Mutations in a minibinder against a putative ACR protein

The target is a putative ACR protein from Alphaproteobacteria.

Target sequence: MGERVHLDLRVSAQTVITGQPLHLDVCFTESELRSLCDRFSFVDLDGLKGKLILRQLANECWALKGHLEGQVTQACVVSGKPVISPLVIELEERFVRAFSDQTEIDAMDVDVDLLVDGDIPVGESLAQWIGVCAPAWPRAADVPVLEEPEPAEAENHPFAKLSELKK

Starting binder sequence: PTEEEINRDFLEESSAINAKYMALMLQAALEGKATPEAIRKLRKEMLQAFRENRFESDVAMAEHRAQ

Backbone model:
Amino acid sequence: MGERVHLDLRVSAQTVITGQPLHLDVCFTESELRSLCDRFSFVDLDGLKGKLILRQLANECWALKGHLEGQVTQACVVSGKPVISPLVIELEERFVRAFSDQTEIDAMDVDVDLLVDGDIPVGESLAQWIGVCAPAWPRAADVPVLEEPEPAEAENHPFAKLSELKK
Amino acid sequence: PTEEEINRDFLEESSAINAKYMALMLQAALEGKATPEAIRKLRKEMLQAFRENRFESDVAMAEHRAQ
């Protein structure tokens, strides 16, 4: 059983103690989905669901991990037409009260951020990961992908039309 | 600045960050350099930019409310 994640959710770090991880369910309201779309210039977000686990790893170190799936609709970078793509997020982030030499070493392997006034900003962290994990160059299904002589095709190559024009 | 103006600035900067990094990833793809490692590095930079925008917006909001 988990609590619902909302975009403004912050969890006081001191309430997340070793051996008692907090389980959170991701299920956004229509208003929250619209807010994300406005923020990241999506046409739509649909079916976003997932689970997060928030645990204390060590004194003054917390981890947020989880998996989110759904669909994102974005404007095609070439045609402007809506493109529906799967959105799959594997989130892993650590939170510390203050950076140290050990934090710099850890940041090479995993994302590390600071607490916000003693809180873990779960909702904002998830929003940022949604924005970062959206497809980089969405392409409408009816825009052909032209094969080039040399390189392997990129599935989301946004200039398939322009490659045709170069010929 | 009002609370509404602070929120508007946040959204405008978020849109600018999105546009910047989509352009960088697109440029990498055009140059044949959009390897998984290159995209992962750009995603990390983009995430840091979103964090900085959030932090700057929180500071502005705190200063507004202290007035």

All structures and binding effects described here are computed predictions, not measurements.

1. The first variant applies R43W/D58Y to the starting design, the initial baseline. In binder helix 2, R43 rests against target V132 and D58 forms a salt bridge with target R10. The predicted call is much worse. No reliable bound arrangement emerges, so the cause is uncertain, though the mutations both remove a charge pair and introduce bulky rings.

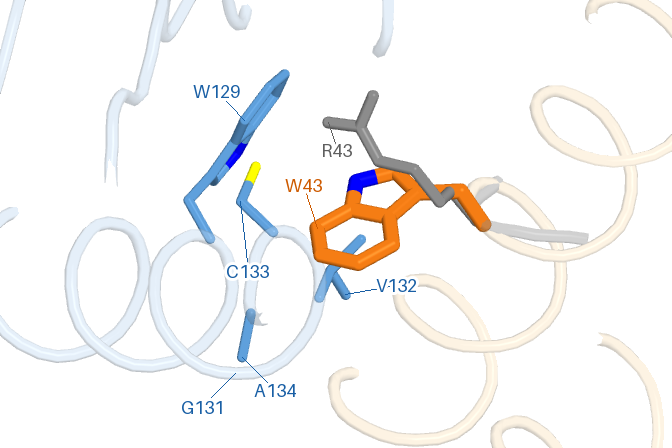
R43W on the baseline pose near target W129 and V132, with the old side chain gray, the new one orange and target residues blue. Here and below, any dashes link polar atoms that lie close in one sampled model; only those that persist from model to model count as bonds in the text.

2. N18V/M22V/L26F alters helix 1, where N18 hydrogen-bonds to the backbone of target F40, M22 meets target A136 and L26 grazes target W137. This binder is predicted to be a far weaker hit than the baseline. Its position on the target is unresolved. Valine cannot supply asparagine's hydrogen bond and suits helices less well than methionine, either of which may contribute.

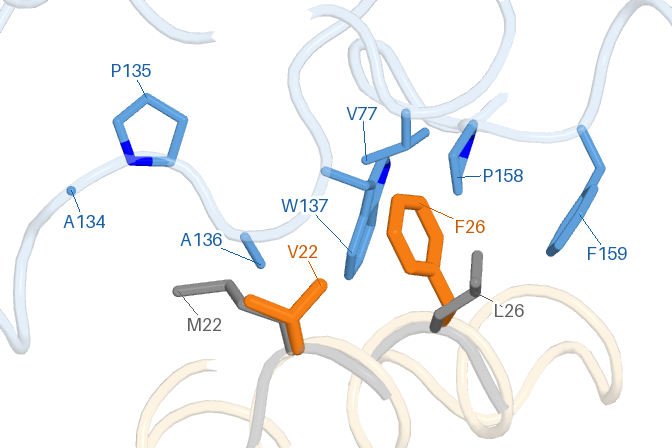
M22V and L26F overlaid on the baseline pose beside target P135, A136 and W137.

3. A29E/F55Y replaces an alanine touching target W137 and a phenylalanine with no lasting partner. For this variant, the interface is predicted to bind better. E29 still touches W137, while Y55 lies against target D113 and L114, hydrogen-bonding to the former and to the backbone of the latter. The added hydroxyl plausibly anchors the ring on this strand. Both mutations enter the baseline.

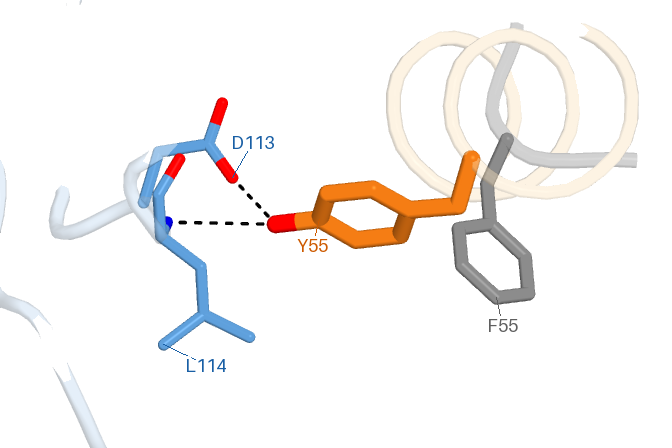
F55Y with target D113 and L114.

4. L47E/F50W/R54L changes one face of helix 2. L47 contacts target D111, Q128, W129 and V132; F50 contacts target F40, Q128 and V132; and R54 pairs with target D113 and touches E124. Against the baseline, the variant likely loses heavily on binding. No dependable complex is obtained. A carboxylate in a largely nonpolar site beside target D111 is a plausible cause, as are the larger ring and the lost salt bridge.

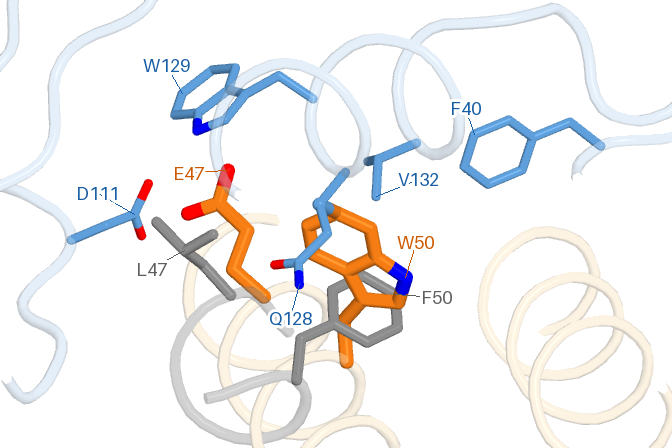
F50W and L47E among target F40, D111, Q128, W129 and V132.

5. M25Y/L47V replaces the methionine on target A136 and the leucine spanning target D111, Q128, W129 and V132. The computed call is far worse. The binder cannot be placed with confidence. Valine may be too short to fill the leucine's site, and tyrosine may fit poorly where a flexible chain lay, but the effects are not separated.

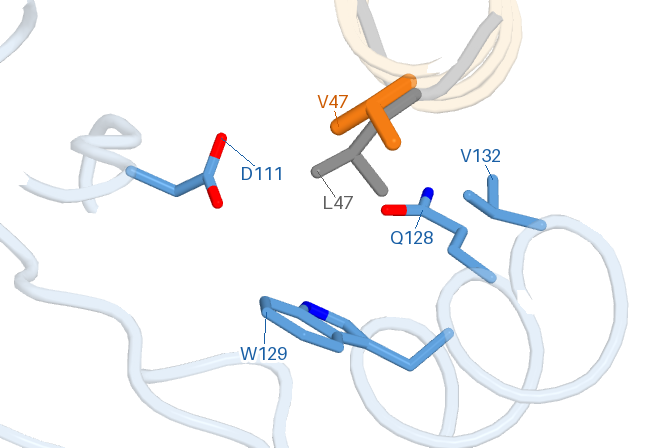
L47V superimposed on the baseline pose with target D111, Q128, W129 and V132.

6. In M25V/R43I/L47Y, the outgoing M25 touches target A136, R43 hydrogen-bonds to the target backbone at V132 and A134, and L47 occupies the patch around target W129. The resulting binder is a much weaker predicted hit. No convincing binding mode is found. Tyrosine may overfill the leucine's site, and the isoleucine side chain cannot form hydrogen bonds.

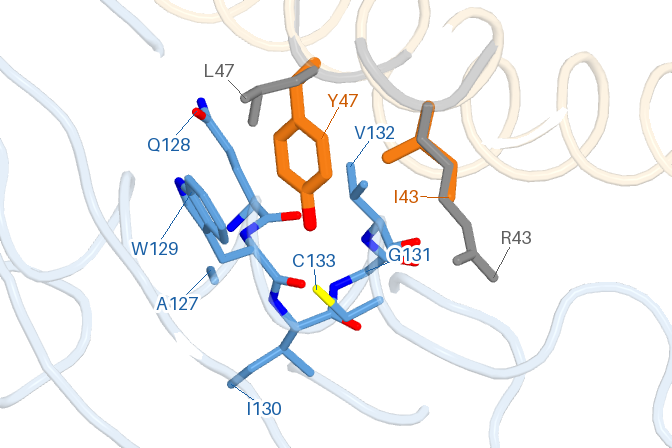
L47Y and R43I on the baseline pose, alongside target A127 through C133.

7. A34K/Y55F changes a loop alanine that brushes target W137 and removes the hydroxyl from the tyrosine bonded to target D113 and L114. For this variant, the interface is expected to bind worse. Neither new residue holds a steady contact. Phenylalanine is as disengaged as in the starting design, which supports an anchoring role for the hydroxyl, although A34K may share in the loss.

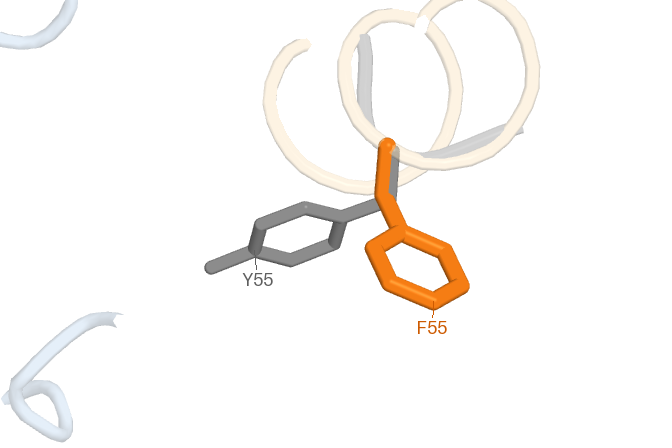
Y55F with the baseline binder laid onto the variant's pose and no target residue near enough to draw.

8. L26F/E29L/R51D replaces two residues beside target W137 and an arginine that forms salt bridges with target E93, D111 and D113. Against the baseline, it is predicted to lose on binding by a wide margin. The complex is too uncertain to supply contacts. Repulsion is a reasonable inference, since binder D51 would face a cluster of acids.

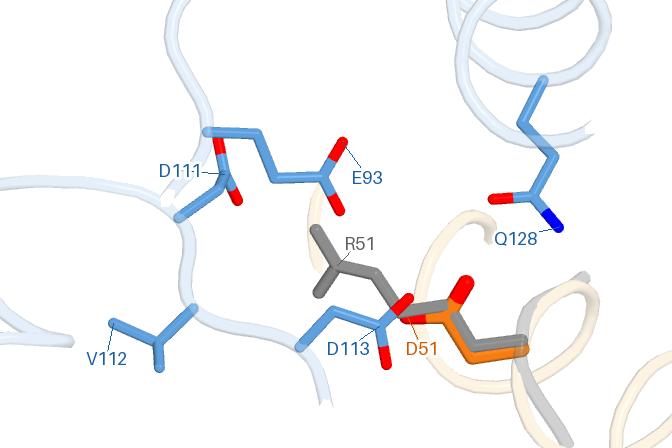
R51D placed on the baseline pose near target E93, D111 and D113.

9. R43K/Q48R/V59I exchanges the arginine that touches target V132 and bonds to the backbone of V132 and A134, along with two residues lacking steady partners. The predicted call is better. K43 stays against V132 without those hydrogen bonds, and R48 and I59 make no lasting contact. Elsewhere, binder F10 gains target E124, while Y55 loses its bond to the target L114 backbone. These contacts do not readily explain the gain. All three mutations are carried forward.

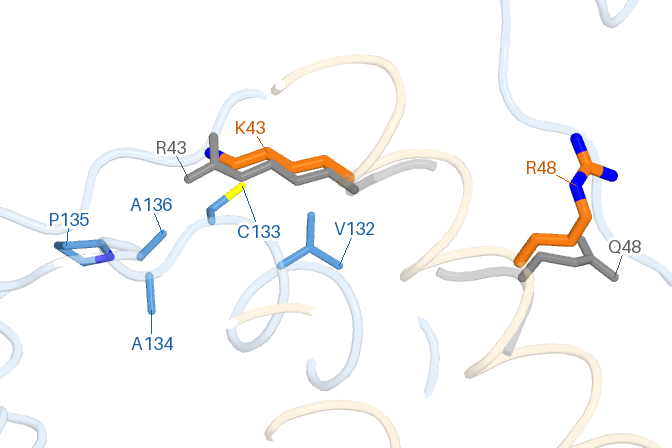
R43K and Q48R with target V132 through A136.

10. F50M/R51M/Y55M puts methionine at three interface positions. F50 sits against target F40, Q128 and V132, R51 pairs with target E93 and D113, and Y55 leans on target L114. This binder is modelled as a far weaker hit than the baseline. It has no well-defined placement, perhaps because methionine supplies neither a flat aromatic surface nor a charge to complement the acids.

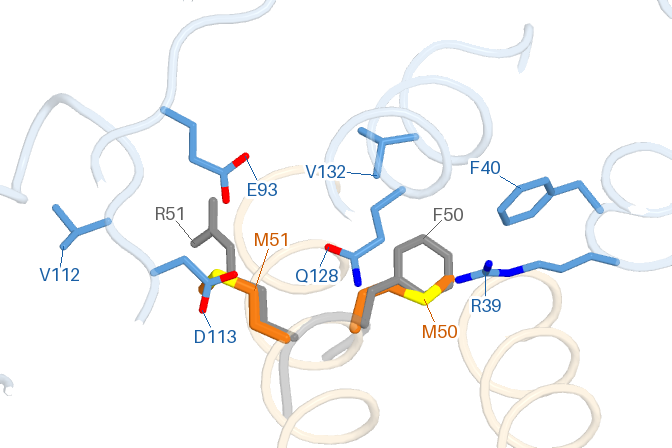
R51M and F50M overlaid on the baseline pose with target F40, E93, D113, Q128 and V132.

11. S14T/L26I/R51K is a conservative set. S14 hydrogen-bonds to target R39, L26 touches target W137, and R51 supplements its salt bridges with a bond to the target V112 backbone. For this variant, the modelled interface binds worse. K51 keeps the bridges to target E93 and D113 but not the backbone bond, and T14 touches target R39 and F40 without hydrogen bonding. I26 retains W137, while binder A34 and I39 lose it. Preserving charge and approximate size may be insufficient when hydrogen bonds and packing are lost.

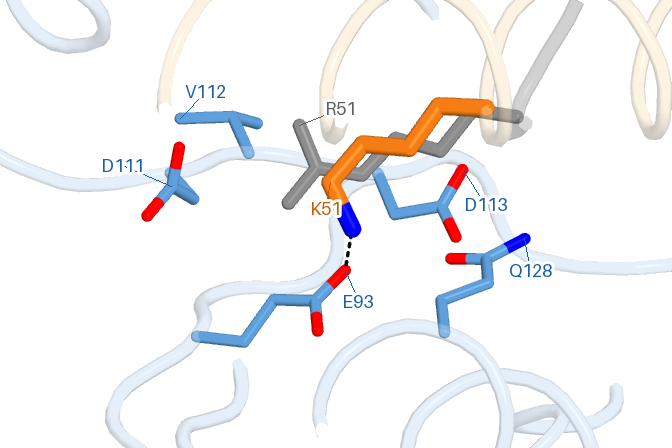
R51K with target E93, D111, V112, D113 and Q128.

12. R40E/K44R/A62K rearranges charges along helix 2. Binder R40 and A62 have no steady partners, and K44 hydrogen-bonds to the backbone of target M108. Against the baseline, the variant is predicted to win on binding. R44 forms a salt bridge with target D109 and touches V110, K62 pairs with target D117, and E40 stays free. Binder R51 also gains contact with target V110. Better complementarity to the acidic loops probably explains the gain, and this variant becomes the baseline.

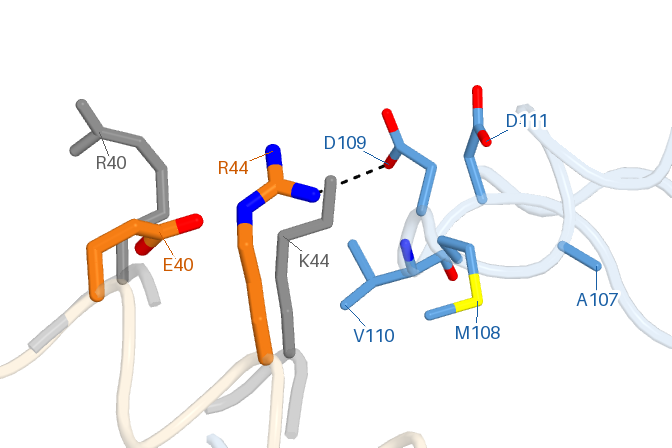
K44R and R40E with the target segment from A107 to D111.

13. N7L/E56R changes one residue in each helix, neither in steady contact with the target. The computed call is no appreciable difference. L7 and R56 are equally unengaged, suggesting that extra positive charge does little without an acidic partner in reach. The baseline stands.

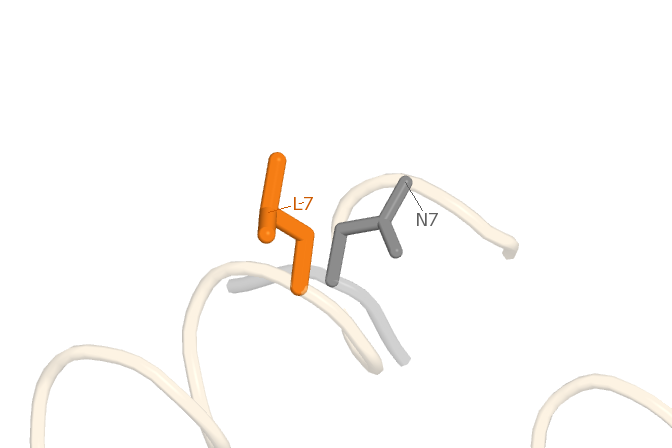
N7L, with no target residue close enough to be shown.

14. A34M/L47A/R51A enlarges the alanine on target W137 and truncates two side chains. L47 covers target V110, Q128, W129 and V132, while R51 engages target E93, D113 and the backbone of V110 and V112. This binder is expected to be a much weaker hit. No credible docking results, plausibly because alanine can neither fill the nonpolar patch nor reach the acids.

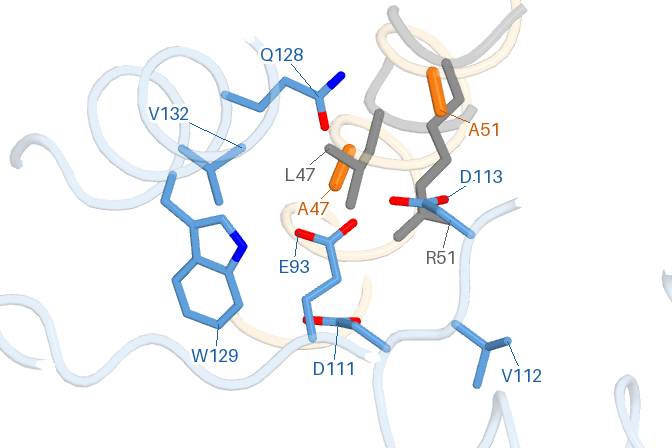
R51A and L47A with target E93, D113, Q128, W129 and V132.

15. M25F/L47V/K62Y replaces the methionine on target A136, the leucine on the patch around target W129, and the lysine paired with target D117. For this variant, the interface is predicted to bind worse. F25 keeps A136 and bonds through its backbone to target W137. V47 retains target V110 and V132 but misses Q128 and W129, and Y62 has no steady partner. Shorter reach and the missing salt bridge probably outweigh the new bond. The complex remains defined, so valine alone may not account for the larger loss in variant 5.

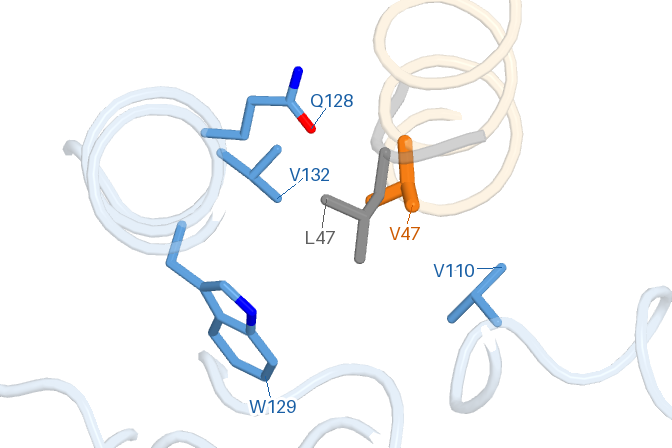
L47V with target V110, Q128, W129 and V132.

16. I39V/E56R/S57M trims the isoleucine on target W137 and changes two residues without lasting contacts. Against the baseline, it likely ties on predicted binding. V39 still reaches W137, and R56 and M57 remain free. Binder F10 loses its contact with target R39, S14 its hydrogen bond to that residue, and R54 its contact with target E124, apparently at little cost. The mutations are not retained.

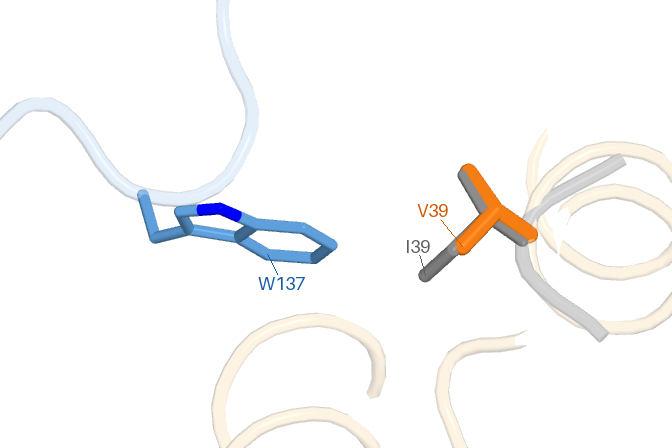
I39V beside target W137.

17. E12R/I39V/E56R again shortens the isoleucine touching target W137, while reversing the charge of two unpartnered glutamates. The predicted call is about the same. V39 preserves the contact and neither arginine finds a steady partner, so placement of charge seems to matter more than net charge. The baseline is unchanged.

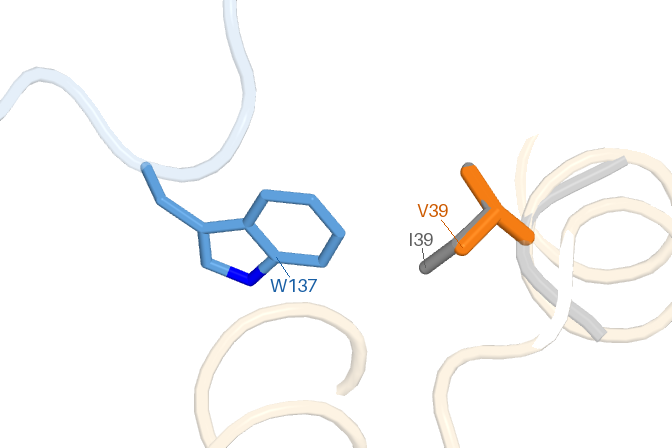
The I39V mutation and target W137.

18. N18F/E29R/R51Y replaces the asparagine bonded to the target F40 backbone, the glutamate on target W137, and the arginine bridging target E93 and D113. This binder is computed to be a far weaker hit than the baseline. Its bound geometry is unreliable. Tyrosine cannot form the salt bridges, nor phenylalanine the hydrogen bond, and either loss could contribute.

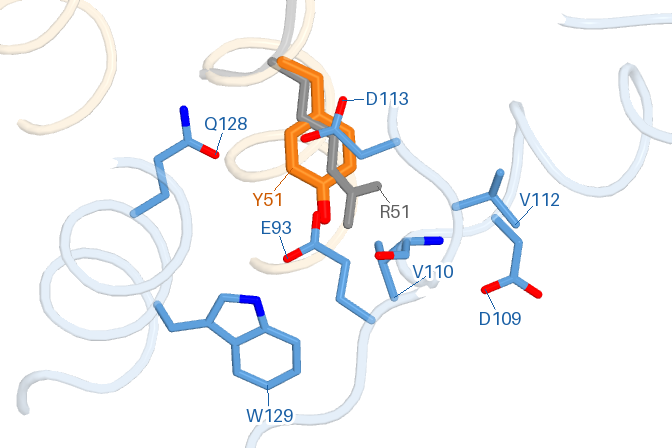
R51Y set on the baseline pose near target E93, V110, V112 and D113.

The best design overall is variant 12, which carries A29E/R40E/R43K/K44R/Q48R/F55Y/V59I/A62K and is predicted to bind far better than the starting design.

Final binder sequence: PTEEEINRDFLEESSAINAKYMALMLQAELEGKATPEAIEKLKREMLRAFRENRYESDIAMKEHRAQ

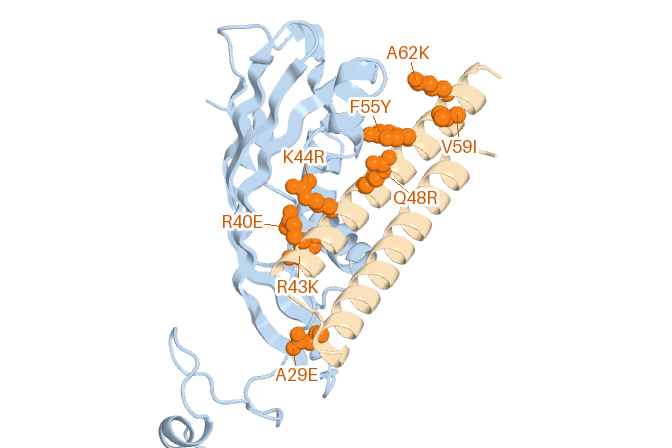
The whole final complex, with the target pale blue, the binder pale orange and side chains that differ from the start as orange spheres.

The predictions favor a nonpolar center bordered by well-placed positive charges. Binder L47 and F50 cover the target helix around Q128 and V132, with L47 extending to target V110 and W129 and F50 to target F40. Leucine appears to be the suitable size at position 47: variants with shorter, aromatic or acidic residues there all lose, though always alongside other mutations.

Beside this center, the predictions favor arginine at binder position 51, where it pairs with target E93 and D113 and also bonds to the backbone. Every variant replacing it fares worse, even with lysine. Binder R44, R54 and K62 extend the pairing to target D109, D113 and D117, respectively, and Y55 offers both a ring for target F99 and L114 and a hydrogen bond to D113. On helix 1, small polar side chains at 14, 15 and 18 suit hydrogen bonding to target R39 and F40.

Binder position 39 appears to accept valine or isoleucine against target W137, and the substitutions tried at 7, 12, 56 and 57 seem to matter little. The changes to avoid, on these predictions, are resizing or charging the nonpolar center, removing the basic residues that face the target's acids, and giving up the hydrogen-bonding groups of binder N18 and Y55.